Student: An arginine juts from a loop between the helices of this bacterial globin, and both chains of an antibody Fv meet it. What does the site around it want from a binder?
The target globin is: MVDLTEEQVYARVGEEGFARLVRAFYAQVPGDDILGPMYPPADLDGAEIRLRDFLVGRFGGPPRYVEQRGHPRLRMRHMPFAIDQRARDRWMVLMENALDEARLPHDVTALMREFLDGVATFMINRT
The starting design is: VH: QVQLVQSGAEVKKPGASVKVSCKAFGYNLLYLDIHWVRQAPGQGLEWVGWIDMIARATNYAQKFQGRVTMTRDTSISTAYMELSRLRSDDTAVYYCARFNDDLGGFDIWGQGTMVTVSS VL: DIQMTQSPSSVSASVGDRVTIACRASESIGNFLNWYQQRPGKAPQLLIYAASNLQSGVPSRFSGSGSGTDFTLTINSLQPEDFATYYCQQDDPDPFTFGGGTKLEIK

Modelled complex:
């Protein structure tokens, strides 16, 4: 019996697993009082594609995000947005809802939650 | 207060491989954007590539494709660059450097590792 | 790949002089341009990021300007510690590329 590694997640859940997760997350954004104002409505579809492609590559799938955008530059690309503790915590609330809705295997969900929680904190750029 | 400390100088024969280490202090290696830059004696700076832990991705300059591998071991806070099939023109000081994802630029550099390739 | 061309390749100057170093990109790179100082036997040190922003701890006699394809590093009132080699470097897109360097020598 072998513990799940991050590299194995894509083989377990495929393109559709990531698509379900990310769609479930972004479906909540327009109605959210903290995160909704942070996303231009015209960019929501683009934001969804970028997050999906990033996670696919991060978890052992095709590296489309890096091939198209080069170095991720996550903090630099998010500098125009005021990401404080409130925004970070709300982002994780919506992401937890999306993880529940996506109905991914329990071990996959645990791995992804740990990663997403750490990155959400890393992205804080306002004290 | 982030510090990068590199492994010591290496002397290699043509055709061999070298693996240079870069240990990070004062910050979680997972969130450091590590690049490798080399400088042949008397020459300018040359970008080798980057390794990004958040994206779990690497990108190498075309001239090093197939000969360079960048890896890490987060348990000991160390990044590595391995260069194979060494040639005399690979003789250089190899630097690891952190790219500042907030502001831009390589704002923290290791002290450099001299790799000499001679027959 | 974006080629970065520095000029001059070397310059002689005296303490107190004002020196200007140019860097030209083969295509527009916006403000994604950094400047480094390297003293003999030492690692490079960041001076300027995003074309014009002074890195923490760098003396105010250093300044950067430009955008697009043409960039300038200016050193006002040279000090003895400023005699070094200076590099420009673009950081968007991959691959990152450096200028050939400008060696600043004491006259």
């Amino acid at each position: 019996m072998v513990d799940l590694t991050e590299e194995q997640v894509y083989a377990r859940v495929g393109e559709e697993g990531f698509a379900r997760l990310v769609r479930a997350f972004y479906a909540q954004v327009p109605g959210d009082d903290i995160l909704g104002p942070m996303y231009p409505p015209a960019d929501l579809d683009g934001a969804e594609i970028r997050l999906r492609d990033f996670l696919v590559g991060r978890f052992g799938g095709p590296p489309r995000y890096v091939e198209q955008r080069g170095h991720p530059r996550l903090r630099m690309r998010h500098m125009p947005f005021a990401i404080d503790q409130r925004a970070r915590d709300r982002w994780m609330v919506l992401m937890e809802n999306a993880l529940d809705e996506a109905r991914l295997p329990h071990d996959v969900t645990a791995l992804m939650r740990e990663f997403l929680d750490g990155v959400a904190t890393f992205m804080i750029n306002r004290t | 207060q982030v510090q990068l400390v590199q492994s010591g100088a290496e002397v290699k024969k043509p055709g061999a491989s070298v693996k240079v280490s870069c240990k990070a202090f004062g910050y979680n290696l997972l969130y450091l954007d590590i690049h490798w830059v080399r400088q042949a004696p008397g020459q300018g700076l040359e970008w080798v590539g980057w390794i990004d832990m958040i994206a779990r991705a690497t990108n190498y300059a075309q001239k090093f494709q197939g000969r360079v591998t960048m890896t890490r071991d987060t348990s000991i806070s160390t990044a590595y660059m391995e260069l194979s099939r060494l040639r005399s023109d690979d003789t250089a000081v190899y630097y690891c450097a952190r790219f500042n994802d907030d502001l831009g630029g390589f704002d923290i550099w290791g002290q450099g590792t001299m790799v000499t390739v001679s027959s | 790949d974006i080629q970065m061309t520095q000029s001059p390749s070397s310059v002689s100057a005296s303490v107190g002089d004002r020196v200007t170093i140019a860097c030209r990109a083969s295509e527009s790179i916006g403000n994604f341009l950094n400047w480094y100082q390297q003293r003999p036997g030492k690692a490079p040190q960041l001076l300027i990021y995003a074309a014009s922003n002074l890195q923490s701890g760098v003396p105010s006699r250093f300044s950067g300007s430009g955008s697009g394809t043409d960039f300038t590093l200016t050193i006002n009132s040279l000090q003895p510690e400023d005699f070094a080699t200076y590099y420009c470097q673009q950081d968007d897109p991959d691959p990152f590329t450096f200028g050939g360097g400008t060696k600043l020598e004491i006259k």

Tutor: That arginine is R73. Every structure and outcome here is a computed prediction, with no binding measurements behind it. Numbering runs sequentially along each chain. Binder residues carry the label heavy or light, and unlabelled ones belong to the target. Each mutant is built on, and compared with, the best design so far, called the reference.

Student: Take heavy M53->V/heavy A57->G/heavy D101->E/light D91->S. The first two residues graze R58 and V66 respectively, heavy D101 hydrogen-bonds to the backbone of L74, R75 and M76, and light D91 forms a salt bridge with R73. Is this mutant worse at binding than the reference?

Tutor: Yes, it is predicted to be worse. Heavy E101 still reaches that backbone, but the main-chain bond to M76 goes, as does the light chain's salt bridge. Either loss could matter, though four simultaneous replacements leave the cause open.

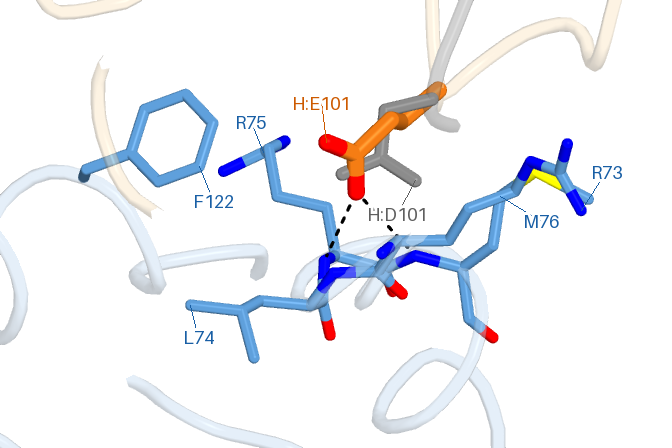
Heavy D101->E beside R73, L74, R75 and M76, with the old side chain gray, the new one orange and target residues blue. The close-ups each come from a single predicted structure, whose polar contacts are dashed; the text goes by what most predictions agree on, which may be fewer bonds.

Student: Heavy R56, in CDR-H2, forms salt bridges with E6 and E7 while lying against R58. Does heavy R56->L make the binder stick better?

Tutor: No, modelled binding gets worse. Leucine still rests on R58 and removes the like-charge pairing, but both salt bridges vanish. Attraction to the two glutamates probably outweighs repulsion from R58.

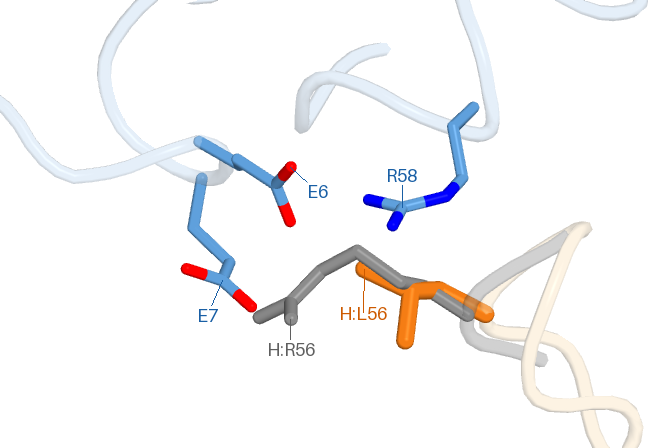
Heavy R56->L beside E6, E7 and R58.

Student: Now heavy D101->E alone, in CDR-H3, where aspartate lies against R73 and R75 and bonds to the backbone from L74 to M76. Better, worse or a tie?

Tutor: Worse, by the prediction. Glutamate keeps only the contact with R73 and a bond to the R75 backbone. The charge is the same, so the extra methylene likely carries the carboxylate past its best position.

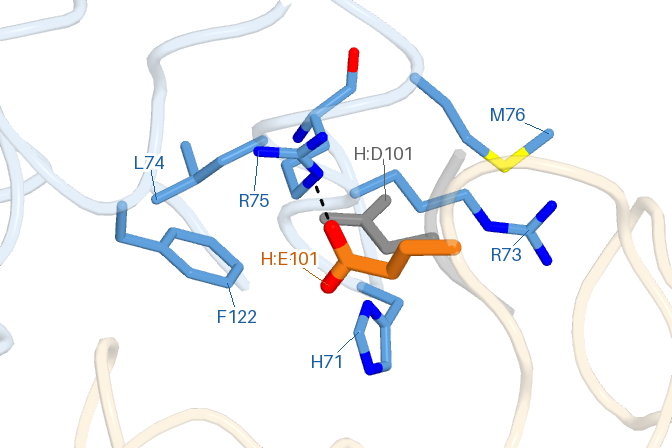
Heavy D101->E with R73, L74, R75 and M76.

Student: Its neighbour, heavy D102, lies against R75 and forms a salt bridge with it. How would you characterise heavy D102->Y?

Tutor: Predicted binding is greatly impaired. Tyrosine touches R75, M79 and N125, but the broader contact apparently cannot make up for the missing charge pair.

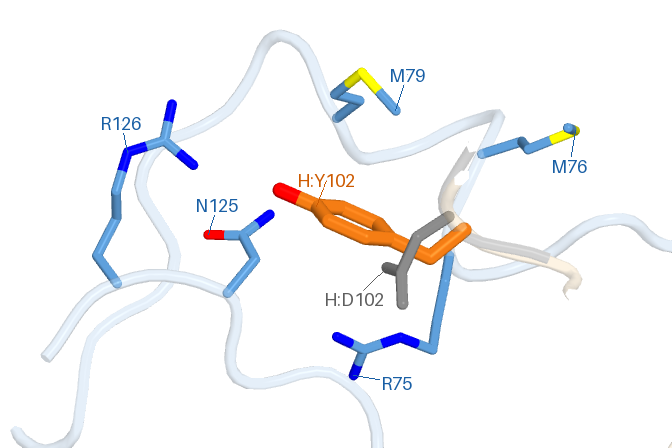
Heavy D102->Y with R75, M79 and N125.

Student: Heavy A55, in CDR-H2, sits against the target's F54 and P72. Would binding suffer with heavy A55->M?

Tutor: Yes, it is expected to suffer. Methionine keeps both partners and adds Y65 and V66, so the contacts don't explain the result. Pinning down such a flexible side chain may carry a cost.

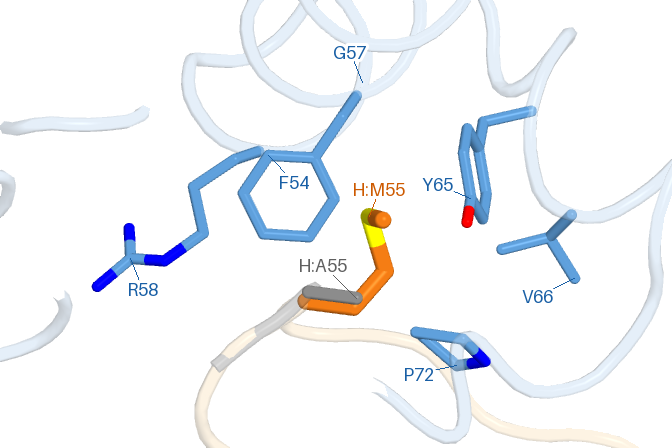
Heavy A55->M among the target's F54, Y65, V66 and P72.

Student: Consider heavy R56->Y/heavy L103->D/light D94->L/light F96->P. Heavy R56 pairs with E6 and E7, while heavy L103 skims M76, light D94 skims G70 and H71, and light F96 skims R73. Is this mutant worse than the reference?

Tutor: Yes, far worse in the prediction, and its placement is too uncertain to read contacts from. Losing the heavy R56 salt bridges plausibly contributes, but no single replacement can be blamed.

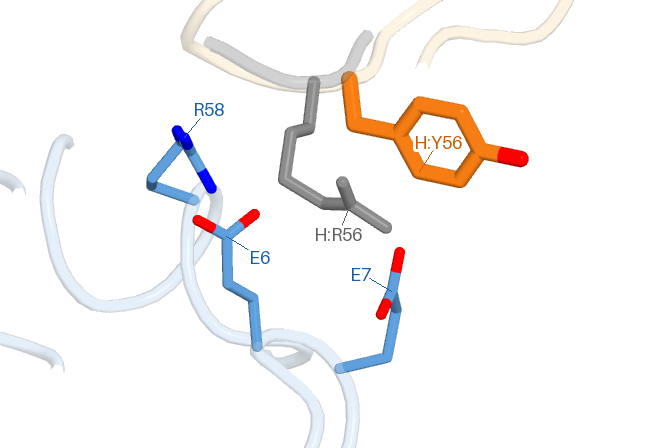
Heavy R56->Y near E6, E7 and R58.

Student: Next is heavy Y31->N/heavy L103->P/heavy G104->A/light D94->K. Heavy Y31, in CDR-H1, leans on F122, heavy L103 and heavy G104 brush M76, and light D94 brushes G70 and H71. Does this stick better?

Tutor: No, computed binding is far worse, and no reliable arrangement of the complex emerges. Removing an aromatic contact or restricting the CDR-H3 backbone could be responsible, as could the charge reversal.

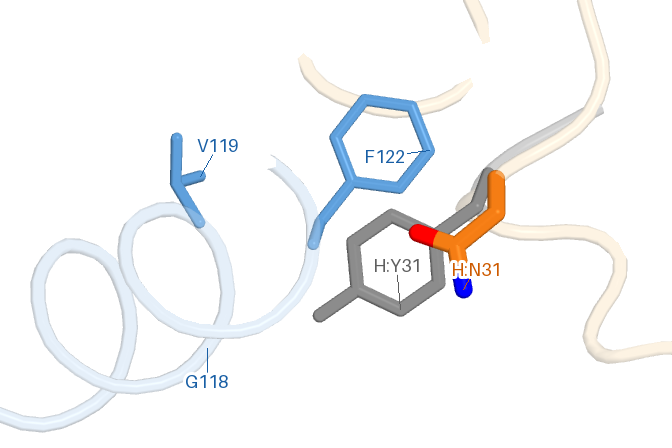
Heavy Y31->N near G118, V119 and F122, with the mutant laid onto the reference's pose.

Student: Heavy M53, in CDR-H2, only grazes R58. Would you tag heavy M53->E as better, worse or a tie?

Tutor: Better in the prediction, so this mutant becomes the reference. Heavy E53 hydrogen-bonds to R58 through its own backbone. A negative charge probably suits the neighbourhood of that arginine, even though E6 is also close.

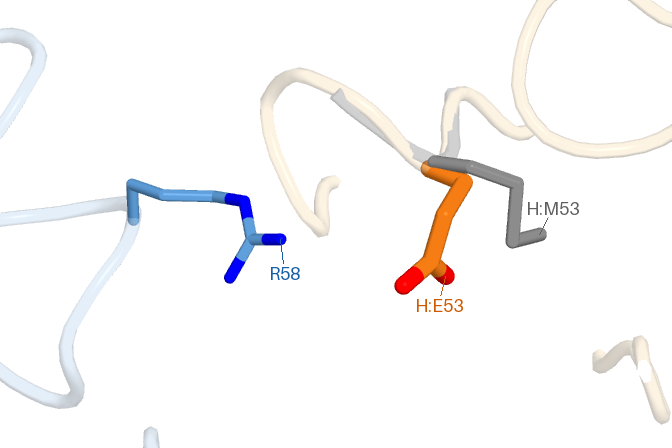
Heavy M53->E beside R58.

Student: In this reference, light D91 in CDR-L3 makes a backbone hydrogen bond to R73. What is the binding outcome of light D91->R?

Tutor: Predicted binding is about unchanged, and the reference stays. The arginine settles against M76 instead, while heavy D33 gains a salt bridge with R73 and heavy D101 loses its main-chain bond to M76. The gains and losses may cancel.

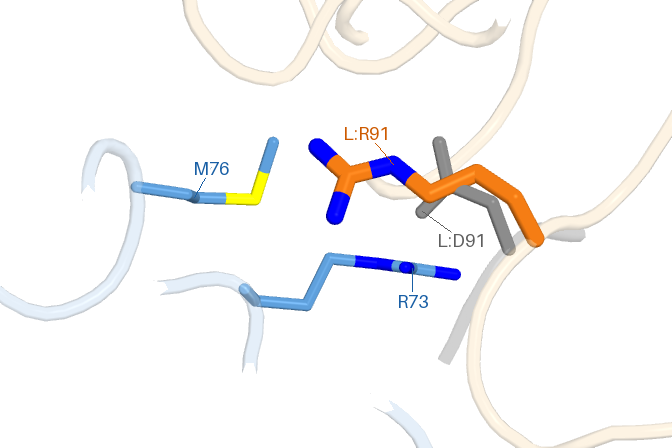
Light D91->R with R73 and M76.

Student: Heavy D102 now touches M79 as well as pairing with R75. Would binding suffer with heavy D102->V?

Tutor: Yes, modelled binding suffers. Valine touches both residues but cannot form the salt bridge. Together with the tyrosine result, that suggests the negative charge is what counts here.

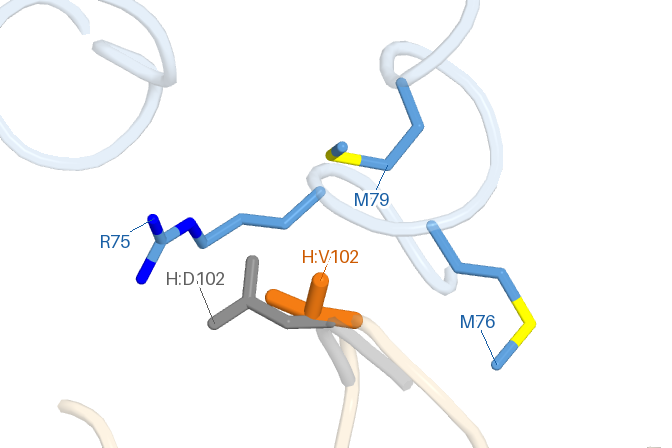
Heavy D102->V with R75, M76 and M79.

Student: Heavy D101 currently contacts R73 and R75 and bonds to the backbones of R75 and M76. Is heavy D101->E worse than this reference?

Tutor: Yes, it is again predicted to be worse. Only the main-chain bond to M76 survives, which supports the idea that this spot fits the shorter acid.

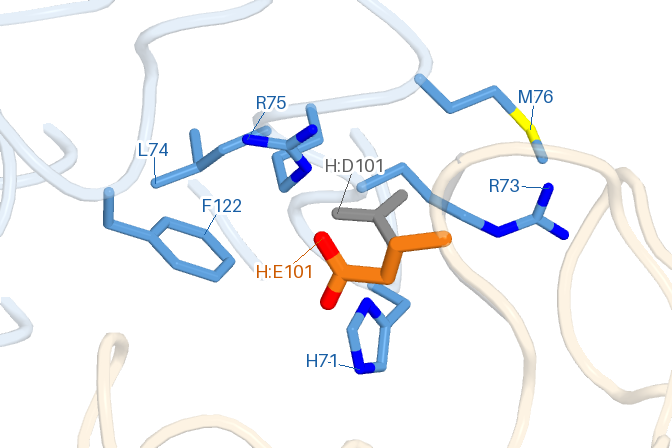
Heavy D101->E alongside R73, R75 and M76.

Student: Heavy D52, in CDR-H2, rests against H71. Does heavy D52->Y make the binder stick better?

Tutor: Yes, predicted binding improves, and the replacement joins heavy E53 in the reference. Tyrosine covers both H71 and P72, and an aromatic ring plausibly suits those two cyclic side chains. Nearby shifts may also count: heavy L30 reaches F115 and G118, and heavy I54 reaches L74, although heavy E53 loses its bond to R58.

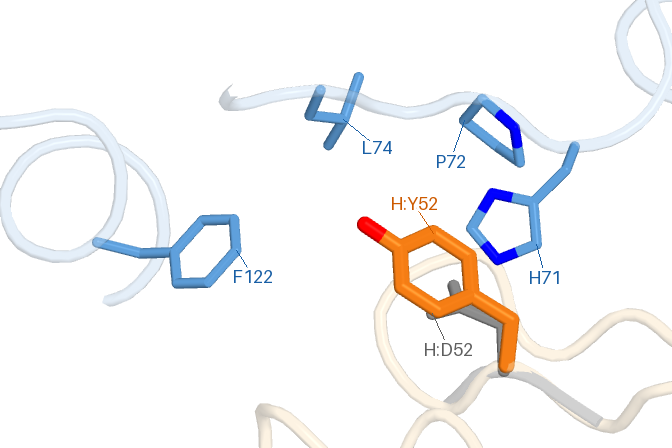
Heavy D52->Y with H71, P72 and L74.

Student: Now heavy D33->I/heavy I54->L/heavy A55->F/heavy G104->S. Heavy D33 hydrogen-bonds to H71. Heavy I54 touches L74, F115, V119 and F122, with a backbone bond to R58. Heavy A55 meets the target's F54, and heavy G104 grazes M76. Better, worse or a tie?

Tutor: Better, as modelled, and all four replacements enter the reference. Heavy F55 nestles among the target's F54, Y65, P72 and L74, while heavy L54 meets F54, F115 and F122. Heavy I33 stays against H71, which now hydrogen-bonds to heavy H35, and heavy S104 remains marginal. A rigid ring may fill this hydrophobic patch better than methionine does, but no mutant isolates its contribution.

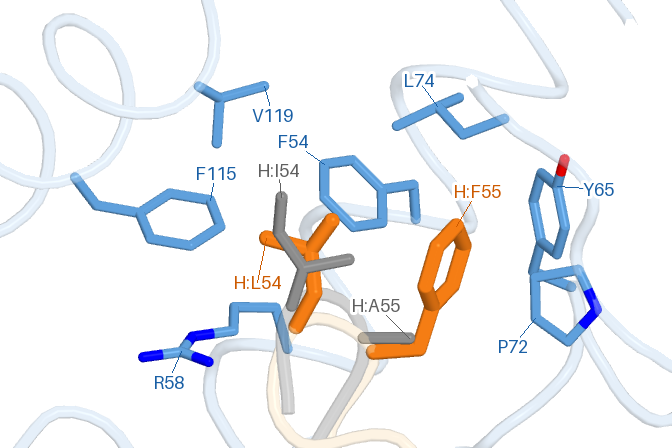
Heavy I54->L/heavy A55->F among the target's F54, Y65, P72, L74 and F115.

Student: Here heavy D101 lies against R73 and R75 and bonds to the backbone from L74 to M76. Would binding suffer with heavy D101->I?

Tutor: Yes, it is expected to suffer badly. Isoleucine touches P72, R73 and L74 but makes none of those hydrogen bonds, and heavy D102 loses its packing against R75 and M79. New polar contacts with R126 appear elsewhere, evidently without compensating. The aspartate probably anchors this part of CDR-H3.

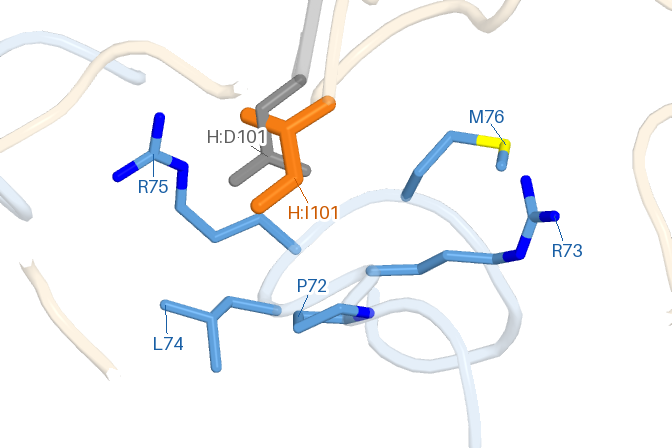
Heavy D101->I with P72, R73, L74, R75 and M76.

Student: Heavy W50, in CDR-H2, spans V66, H71 and P72. Is heavy W50->N worse at binding than the reference?

Tutor: Yes, it is predicted to be far worse. Asparagine hydrogen-bonds to H71, but the broad packing disappears, along with the bond from heavy H35 to H71. A small polar group seemingly cannot stand in for the large indole face.

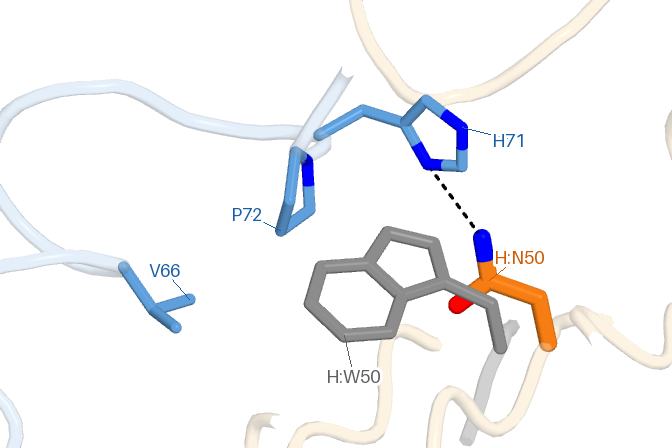
Heavy W50->N with V66, H71 and P72.

Student: Heavy R56 still pairs with E6 and E7 next to R58. How would you characterise heavy R56->K?

Tutor: Computed binding is essentially unchanged, so the reference keeps arginine. Lysine preserves both salt bridges, though heavy E53 loses the one it has with R58 in the reference. Set beside the leucine result, this suggests positive charge matters more than which residue supplies it.

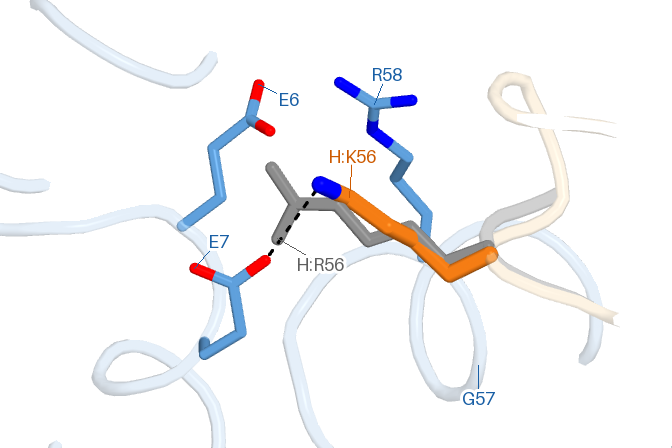
Heavy R56->K beside E6, E7 and R58.

Student: Light D92, in CDR-L3, leans on R73. Would binding suffer with light D92->W?

Tutor: No, it is predicted to hold steady, and the reference stays. Tryptophan leans on R73 too, with no additional partner, so this position seems tolerant of both size and charge changes.

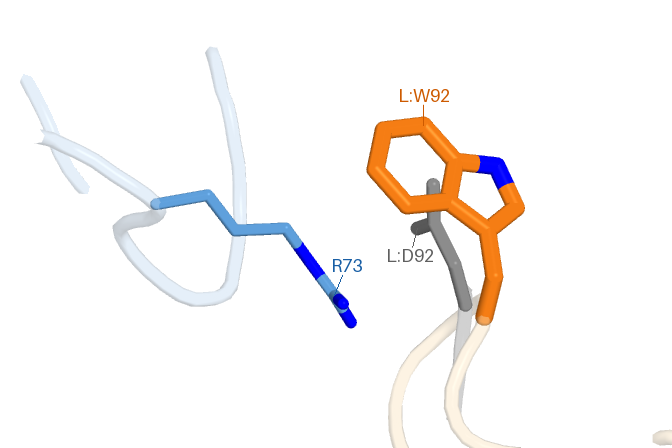
Light D92->W beside R73.

Student: Which design comes out best overall?

Tutor: The one carrying heavy D33->I/heavy D52->Y/heavy M53->E/heavy I54->L/heavy A55->F/heavy G104->S. It is predicted to bind far better than the start, and its interface is modelled with confidence.
Its sequence is: VH: QVQLVQSGAEVKKPGASVKVSCKAFGYNLLYLIIHWVRQAPGQGLEWVGWIYELFRATNYAQKFQGRVTMTRDTSISTAYMELSRLRSDDTAVYYCARFNDDLSGFDIWGQGTMVTVSS VL: DIQMTQSPSSVSASVGDRVTIACRASESIGNFLNWYQQRPGKAPQLLIYAASNLQSGVPSRFSGSGSGTDFTLTINSLQPEDFATYYCQQDDPDPFTFGGGTKLEIK

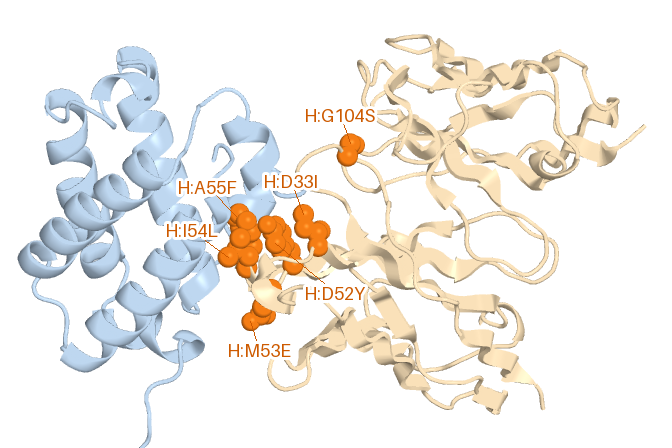
The whole final complex, with the target pale blue, the binder pale orange and side chains that differ from the start as orange spheres.

Student: So what does this target want from a binder?

Tutor: The predictions favor a hydrophobic centre flanked by matched charges. Aromatic residues at heavy 50 and heavy 52 cover the surface formed by V66, H71 and P72. Leucine at heavy 54 and phenylalanine at heavy 55 fill the patch of F54, Y65, L74, F115 and F122, though their support comes only as a group with heavy I33 and heavy S104.

Around that centre, they favor aspartate at heavy 101 for the backbone from L74 to M76, an acid at heavy 102 for R75, glutamate at heavy 53 near R58, and arginine or lysine at heavy 56 for E6 and E7. Light 91 and light 92, beside R73, appear more forgiving.

They argue against lengthening heavy D101 or making it hydrophobic, neutralising heavy 56 or heavy 102, and trading heavy W50 for a small polar residue. Extra contact alone is not enough either, as methionine at heavy 55 and tyrosine at heavy 102 both touch more of the target and are still predicted to bind worse.